# Designing an antibody against a bacterial response regulator receiver protein

The target is a bacterial response regulator receiver protein: MKSIRKIIVVEDEALTAMNLKLQLARFGYNVSNIVPTGEEAIASIEQENPDLILMDIRLAGMLNGIETARQIQTTHKDLPIIFMTGYTDPELQKQAEQLHPLAYVIKPVNIQELKTIISDACIFRSAK

The starting antibody Fv, numbered sequentially along each chain, is: VH: QVQLQQSDAELVKPGASVKISCKASGYIFLNYRMHWAKQKPEQGLEWIGYISPLFGIAKYNEKFKGKATLTADKSSSTAYMQLNSLTSEDSAVYFCKRQYLPHWGQGTTLTVSS VL: DIQMTQSPASLSVSVGETVTITCRASENIGYRLAWYQQKQGKSPQLLVYAADDLADGVPSRFSGSGSGTQYSLKINSLQSEDFGSYYCQHLWRYVLTFGGGTRLEIK

The predicted pose of the binder on its target:
């Protein structure tokens, strides 16, 4: 089982992010980095070349998750992003959809739901 | 088990409107876009657009703007496509398709009789 | 934005023959391509995803290949149940982009 690969989790609540990493590991997914800010996510992507980004729309730092994803897509247009979302106002909803993310997952994240989305997307055939 | 159940075939007159439904089950409806495609007899598949049911935001193939309106009802896990100002060119089988893996509705045949 | 050019548009072949159908993308799509089979009156059924991964339950006589902008579906030892239409589809992003289709008919 090695369809994936590297996942970066962008989440400013450390316990939430660590729990997600542990749950994903039980299904064979490698969370290679957890970062709390969009700025750190951009840097991590350049260094690690991940296969998937799990991104909270609300982040610490200067960038929210949508602004972060927009910057990522200027250099990595095909890098899949799943937004983890809670309460999101209509303007942010429009901005998120314009980025055409792989999917959304409503917080609190249900790990079985996330596993199904990742499997269904058929996208973890990187660098074959 | 994922299922996409579409509404029954429609026979309508030119100039009318029709609303085709696609009821989803076996997965979390809000997590996936629902796409729609058109197929005329002995022709290929043509993408119409999608609805993002979480946000109620639709995107359309330019060819179908003004012809199709895509909506979703979160409480019933049902996507809808309304087709307006029908002509014989709209006679086709219409499919809903969940984004990504290969879940298609069974198709809804629309016949616009002149 | 991405266009898929599928060829041939139709083939007339006999049971037992080997068939190759091709699909060209207008830009590099990085293995993000699926193949579908469609029987008359039915919805499309997935054969291959991610360019060369066989879907569950699909016979091994089907195989996908390709990368970049060029992709192929091969059917070895054609069976009578393989006649129908075949489509490629680009798997990524917010649109569904289909090839024009290939009708496979009995000679």

All structures and binding effects here are computed predictions, not laboratory measurements.

## Heavy Ser52→Val

Q: What does heavy Ser52→Val do in CDR-H2?

A: It is predicted to boost binding greatly, and this mutant becomes the parent. Serine only grazes target Glu97 and Tyr104, whereas valine packs against both. Its branched, nonpolar side chain probably fills space that serine leaves open.

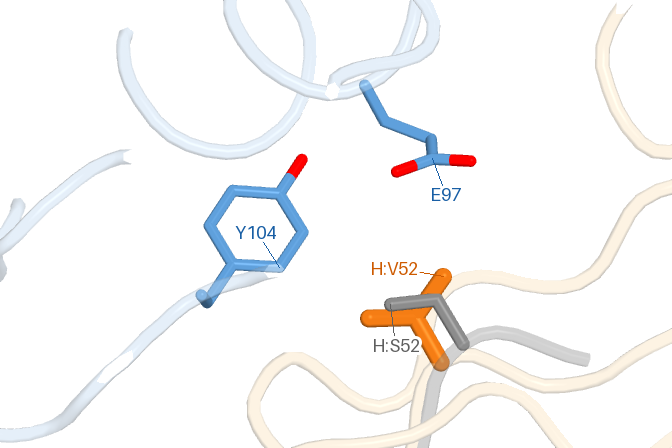
Heavy Ser52→Val beside target Glu97 and Tyr104, with the old side chain gray, the new one orange and target residues blue. Only one of the repeated predictions is pictured each time, with dashes for its possible hydrogen bonds; the text follows the consensus of the predictions, so the two can differ.

## Heavy Arg33→Ile

Q: How does heavy Arg33→Ile fare in CDR-H1?

A: Predicted binding diminishes, so the parent stays. Arginine forms a salt bridge with target Glu97 and a hydrogen bond to the backbone of target Pro101. Isoleucine can supply neither and finds no lasting contact, which likely explains the loss.

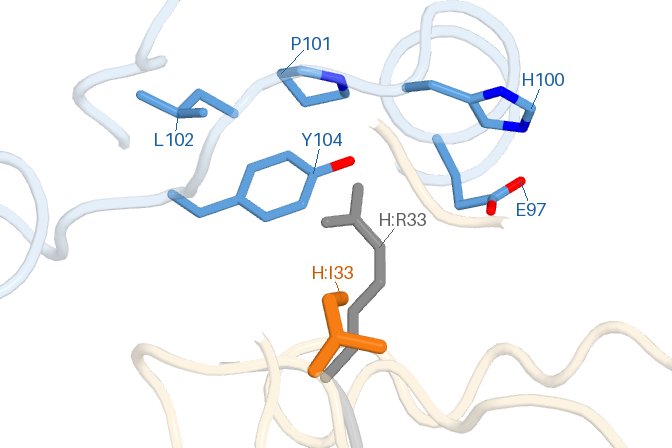
Heavy Arg33→Ile near target Glu97, Pro101 and Leu102.

## Heavy Ile28→Pro, Arg33→Ser and Arg98→Ile

Q: What happens when heavy Ile28→Pro and Arg33→Ser in CDR-H1 join heavy Arg98→Ile in CDR-H3?

A: The combination is predicted to diminish binding sharply and is dropped. In the parent, heavy Ile28 rests against target Glu113, while heavy Arg33 and Arg98 pair with target Glu97 and Asp120, respectively. The mutant cannot be placed reliably on the target. Lost charge pairing is a plausible cause, but no single substitution can be blamed.

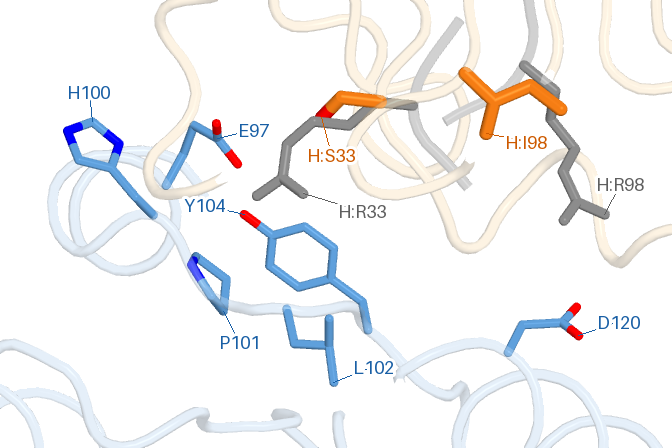
Heavy Arg33→Ser and Arg98→Ile, with target Glu97, Pro101 and Asp120.

## Heavy Val52→Arg, light Arg32→Met and light Leu91→Trp

Q: What about heavy Val52→Arg with light Arg32→Met in CDR-L1 and light Leu91→Trp in CDR-L3?

A: Modelled binding diminishes greatly, and the parent is kept. Beforehand, heavy Val52 packs against target Glu97 and Tyr104, light Arg32 forms a salt bridge with target Asp78, and light Leu91 meets target Phe124. The mutant has no trustworthy bound structure, so crowding by larger side chains and the lost salt bridge remain only possible explanations.

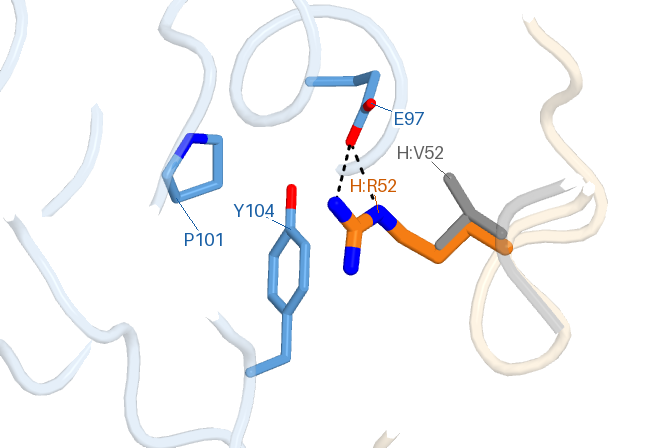
Heavy Val52→Arg, with target Glu97, Pro101 and Tyr104.

## Heavy Tyr100→Phe

Q: What follows from heavy Tyr100→Phe in CDR-H3?

A: This substitution is predicted to boost binding and is carried forward. The hydrogen bond to the backbone of target Leu102 disappears, but the ring still lies against target Leu102, Asp120 and Ala121. Perhaps that bond does not repay the cost of stripping water from tyrosine's hydroxyl.

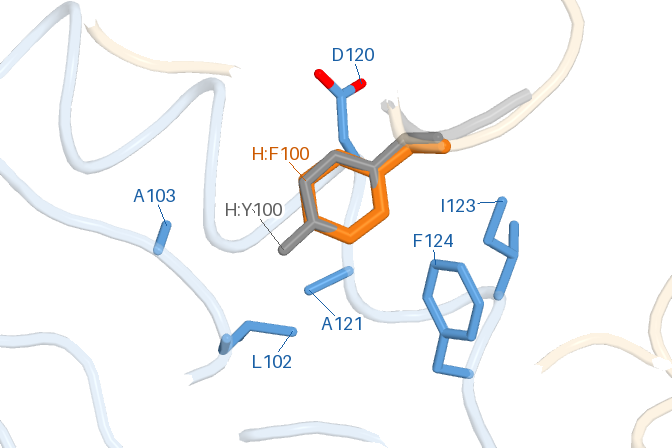
Heavy Tyr100→Phe near target Leu102, Asp120 and Ala121.

## Heavy Phe100→Leu

Q: How does the same position respond to heavy Phe100→Leu?

A: Binding is predicted to diminish, so phenylalanine stays. Leucine retains target Leu102 and Asp120 but loses Ala121. New contacts, from heavy Leu101 to target Asp120 and light Arg93 to target His100, do not compensate. The broader aromatic ring seems to fill this site better.

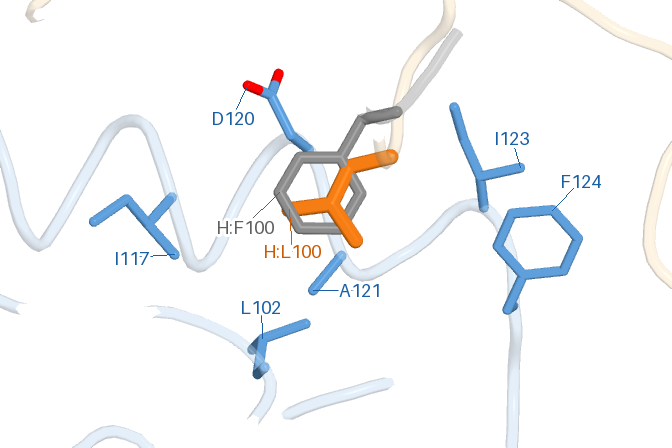
Heavy Phe100→Leu near target Leu102, Asp120 and Ala121.

## Light Gly30→Asn

Q: What does light Gly30→Asn do in CDR-L1?

A: Predicted binding is essentially unchanged, and glycine stays. It only brushes target Ser126, and asparagine makes no stable contact, suggesting a peripheral position.

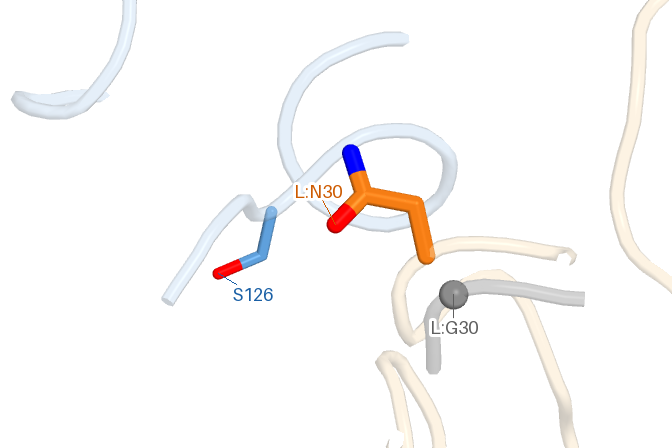
Light Gly30→Asn near target Ser126.

## Heavy Tyr50→Lys

Q: How does heavy Tyr50→Lys fare in CDR-H2?

A: Computed binding holds level, so the parent stands. Tyrosine packs against target Glu97 and hydrogen-bonds to it. Lysine forms a salt bridge there instead, while light Tyr49 gains contact with target Cys122. The two ways of engaging the carboxylate appear comparable.

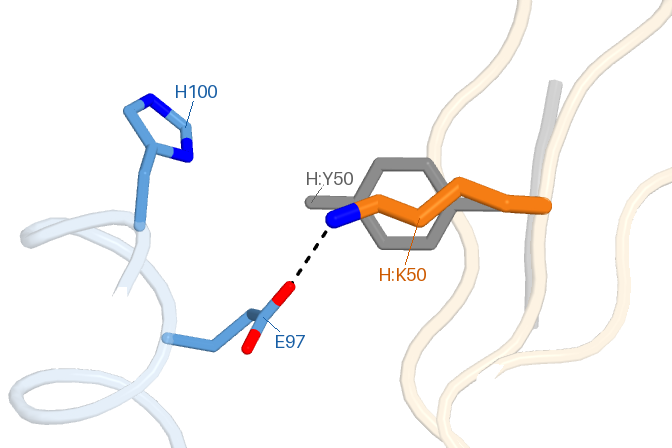
Heavy Tyr50→Lys beside target Glu97 and His100.

## Heavy Leu30→Val

Q: What comes of heavy Leu30→Val in CDR-H1?

A: Little changes in predicted binding, and leucine is retained. Leucine packs against target Ile106, which the shorter valine scarcely reaches, so this contact probably contributes little.

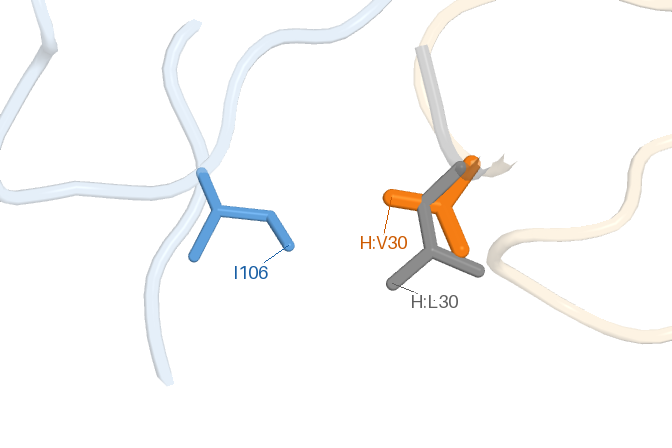
Heavy Leu30→Val near target Ile106.

## Heavy Phe55→Trp

Q: What is the effect of heavy Phe55→Trp in CDR-H2?

A: The mutant is predicted to bind about as well as the parent and is not adopted. Tryptophan keeps phenylalanine's contacts with target Gln93 and Tyr104 and adds target Thr85, Thr88 and Ala96. The contacts do not explain why this wider footprint brings no gain.

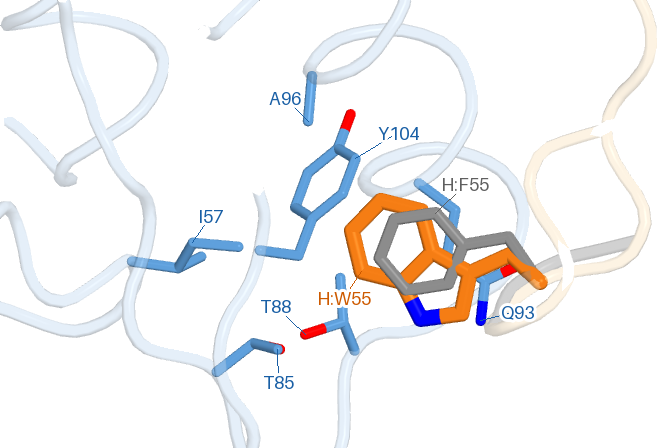
Heavy Phe55→Trp among target Thr85, Thr88, Gln93, Ala96 and Tyr104.

## Heavy Tyr32→Arg, heavy Phe55→Tyr and light Tyr94→Val

Q: What happens with heavy Tyr32→Arg in CDR-H1, heavy Phe55→Tyr in CDR-H2 and light Tyr94→Val in CDR-L3?

A: Together they are predicted to boost binding, giving a new parent. Heavy Arg32 still packs against target Ile117, but replaces tyrosine's hydrogen bond to target Asp120 with a salt bridge and packing. Heavy Tyr55 keeps the contacts with target Gln93 and Tyr104, and light Val94 keeps the one with target His100.

Nearby, heavy Ile28 gains packing against target Asn110 and a hydrogen bond from its own backbone to target Glu113. Heavy Asn31 gains a hydrogen bond to the backbone of target Ile106. The salt bridge is an appealing explanation, but this mutant cannot separate the substitutions.

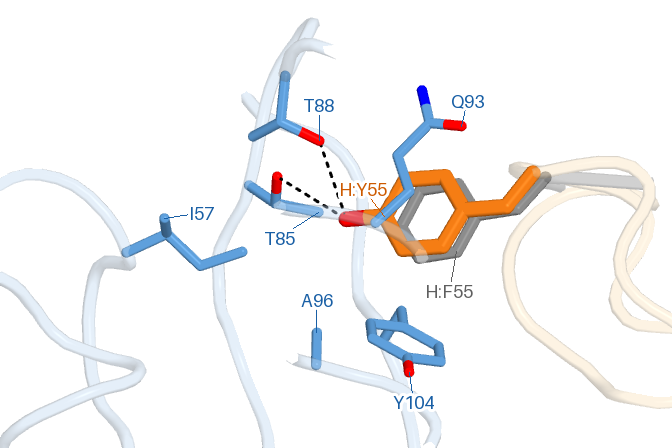
Heavy Phe55→Tyr near target Gln93 and Tyr104.

## Heavy Tyr55→Phe

Q: What does the reversal heavy Tyr55→Phe do?

A: It leaves predicted binding about the same, so tyrosine stays. Either ring rests on target Gln93 and Tyr104, although heavy Asn31 loses a hydrogen bond to target Glu113 in this mutant. The preceding gain therefore probably comes from one or both of the other substitutions.

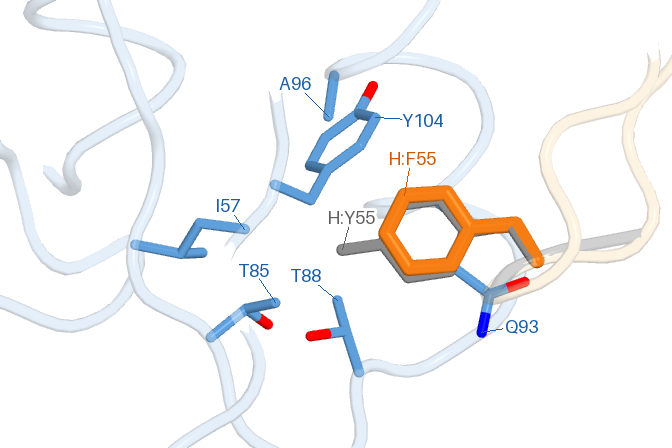
Heavy Tyr55→Phe near target Gln93 and Tyr104.

## Light Asp52→Tyr

Q: How does light Asp52→Tyr fare in CDR-L2?

A: Modelled binding hardly moves, and the parent is kept. Aspartate's salt bridge with target Arg125 gives way to glancing contacts with target Arg125 and Lys128. This charge pair may be worth little, as is common where water competes for both partners.

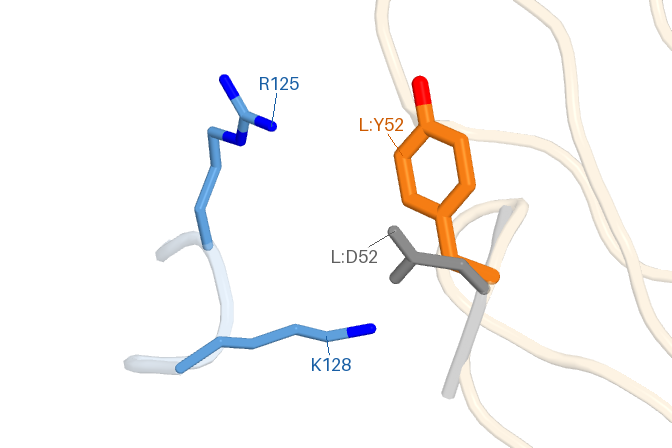
Light Asp52→Tyr near target Arg125 and Lys128.

## Light Leu91→Ile

Q: What follows from light Leu91→Ile in CDR-L3?

A: No real change in binding is predicted, so leucine remains. Where leucine grazes target Cys122, isoleucine packs against both it and target Ala121. Light Trp92 also gains a hydrogen bond to that alanine's backbone, but heavy Leu30 loses contact with target Ile106. These shifts may cancel.

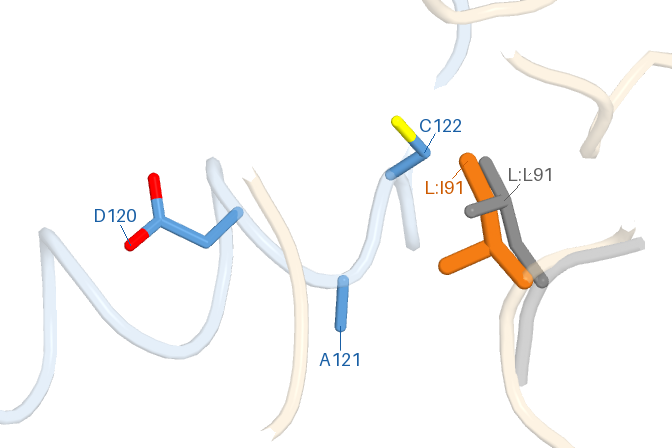
Light Leu91→Ile beside target Ala121 and Cys122.

## Heavy Arg32→Asn

Q: What does heavy Arg32→Asn do in CDR-H1?

A: It is predicted to diminish binding severely, and arginine stays. Asparagine holds no steady contact, giving up the packing against target Ile117 and Asp120 and the salt bridge to the latter. Elsewhere, heavy Gln99 loses its hydrogen bond to the backbone of target Leu102, and light Arg93 approaches the similarly charged target Lys77. Both tyrosine and arginine engage this patch, so asparagine may simply be too short.

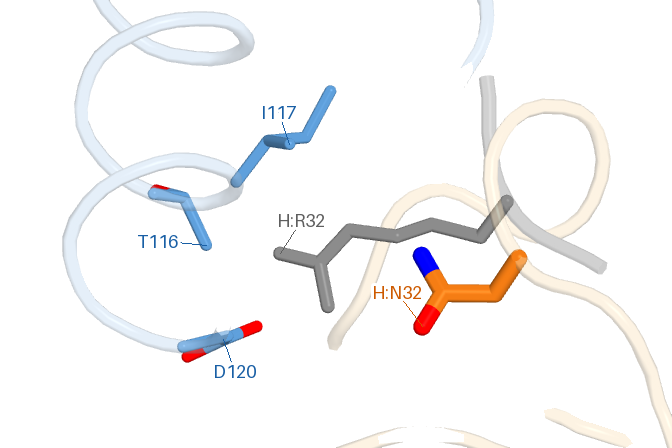
Heavy Arg32→Asn near target Thr116, Ile117 and Asp120.

## Heavy Asn31→Leu

Q: What about the neighboring substitution, heavy Asn31→Leu?

A: Computed binding diminishes, so asparagine is retained. It hydrogen-bonds to target Glu113 and the backbone of target Ile106, whereas leucine packs against these residues and target Val105. Packing also lapses between heavy Ile28 and target Asn110, and between heavy Arg32 and target Asp120. Nonpolar contact seems a poor exchange for satisfying these polar groups.

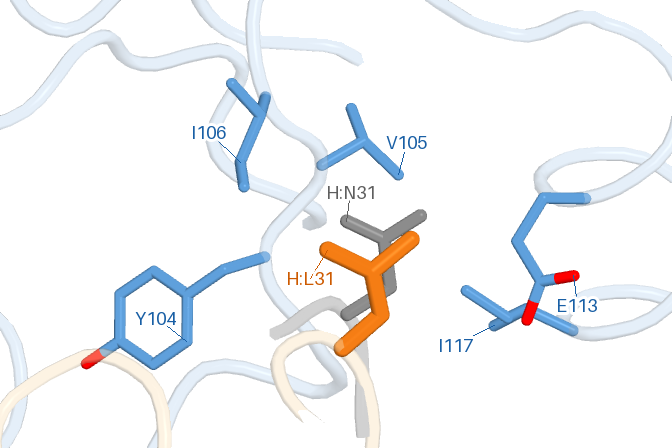
Heavy Asn31→Leu near target Val105, Ile106 and Glu113.

## Heavy Tyr50→Gly, heavy Tyr55→Asp and light Tyr31→Ile

Q: What happens when heavy Tyr50→Gly and Tyr55→Asp in CDR-H2 accompany light Tyr31→Ile in CDR-L1?

A: Binding is predicted to diminish greatly, and the mutant is discarded. Heavy Gly50 loses tyrosine's hold on target Glu97, while heavy Asp55 loses target Tyr104 and only skims Gln93. Light Tyr31 packs against target Phe124 and Arg125 and hydrogen-bonds to the backbone of target Ile123, but isoleucine merely brushes target Cys122 and Ile123.

Heavy Ile28 and Asn31 also lose hydrogen bonds to target Glu113, and heavy Leu101 gains packing against target Asp120 as heavy Arg32 loses it. Removing the rings probably leaves gaps, though each substitution's share is unknown.

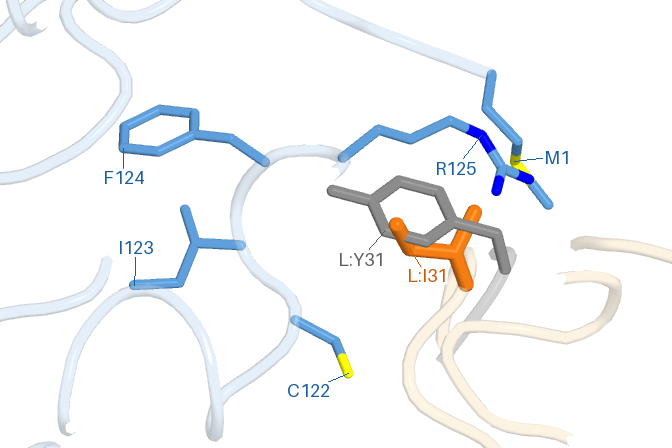
Light Tyr31→Ile near target Cys122, Ile123, Phe124 and Arg125.

## The resulting design

The best design carries heavy Tyr32→Arg, Ser52→Val, Phe55→Tyr and Tyr100→Phe, plus light Tyr94→Val. Together they are predicted to boost binding greatly over the start, and the interface is modelled with confidence.

Its sequence is: VH: QVQLQQSDAELVKPGASVKISCKASGYIFLNRRMHWAKQKPEQGLEWIGYIVPLYGIAKYNEKFKGKATLTADKSSSTAYMQLNSLTSEDSAVYFCKRQFLPHWGQGTTLTVSS VL: DIQMTQSPASLSVSVGETVTITCRASENIGYRLAWYQQKQGKSPQLLVYAADDLADGVPSRFSGSGSGTQYSLKINSLQSEDFGSYYCQHLWRVVLTFGGGTRLEIK

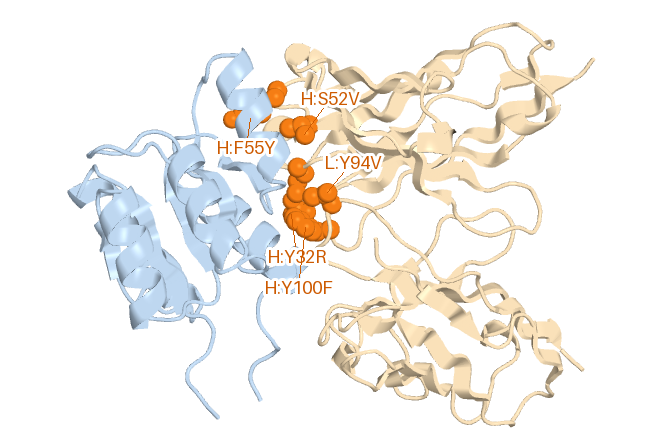
The final complex, with the target pale blue, the binder pale orange and side chains that differ from the start as orange spheres.

## What this target wants from a binder

The predictions favor long, positively charged side chains facing the target's acidic helix residues: heavy Arg33 at target Glu97, and heavy Arg32 at target Asp120. Heavy Arg98 shares that aspartate, although it is never tested alone. They also favor a small nonpolar residue at heavy 52, an aromatic ring without a hydroxyl at heavy 100, and a hydrogen-bonding amide at heavy 31.

Other positions look more tolerant. Heavy 50 accepts tyrosine or lysine, and heavy 55 accepts phenylalanine, tyrosine or tryptophan. The single substitutions at heavy 30 and light 30, 52 and 91 leave predicted binding level.

The predictions argue against replacing heavy Arg32 or Arg33 with shorter neutral residues, putting leucine at heavy 31 or 100, or removing several interface rings at once. Extra contacts alone do not ensure a predicted gain.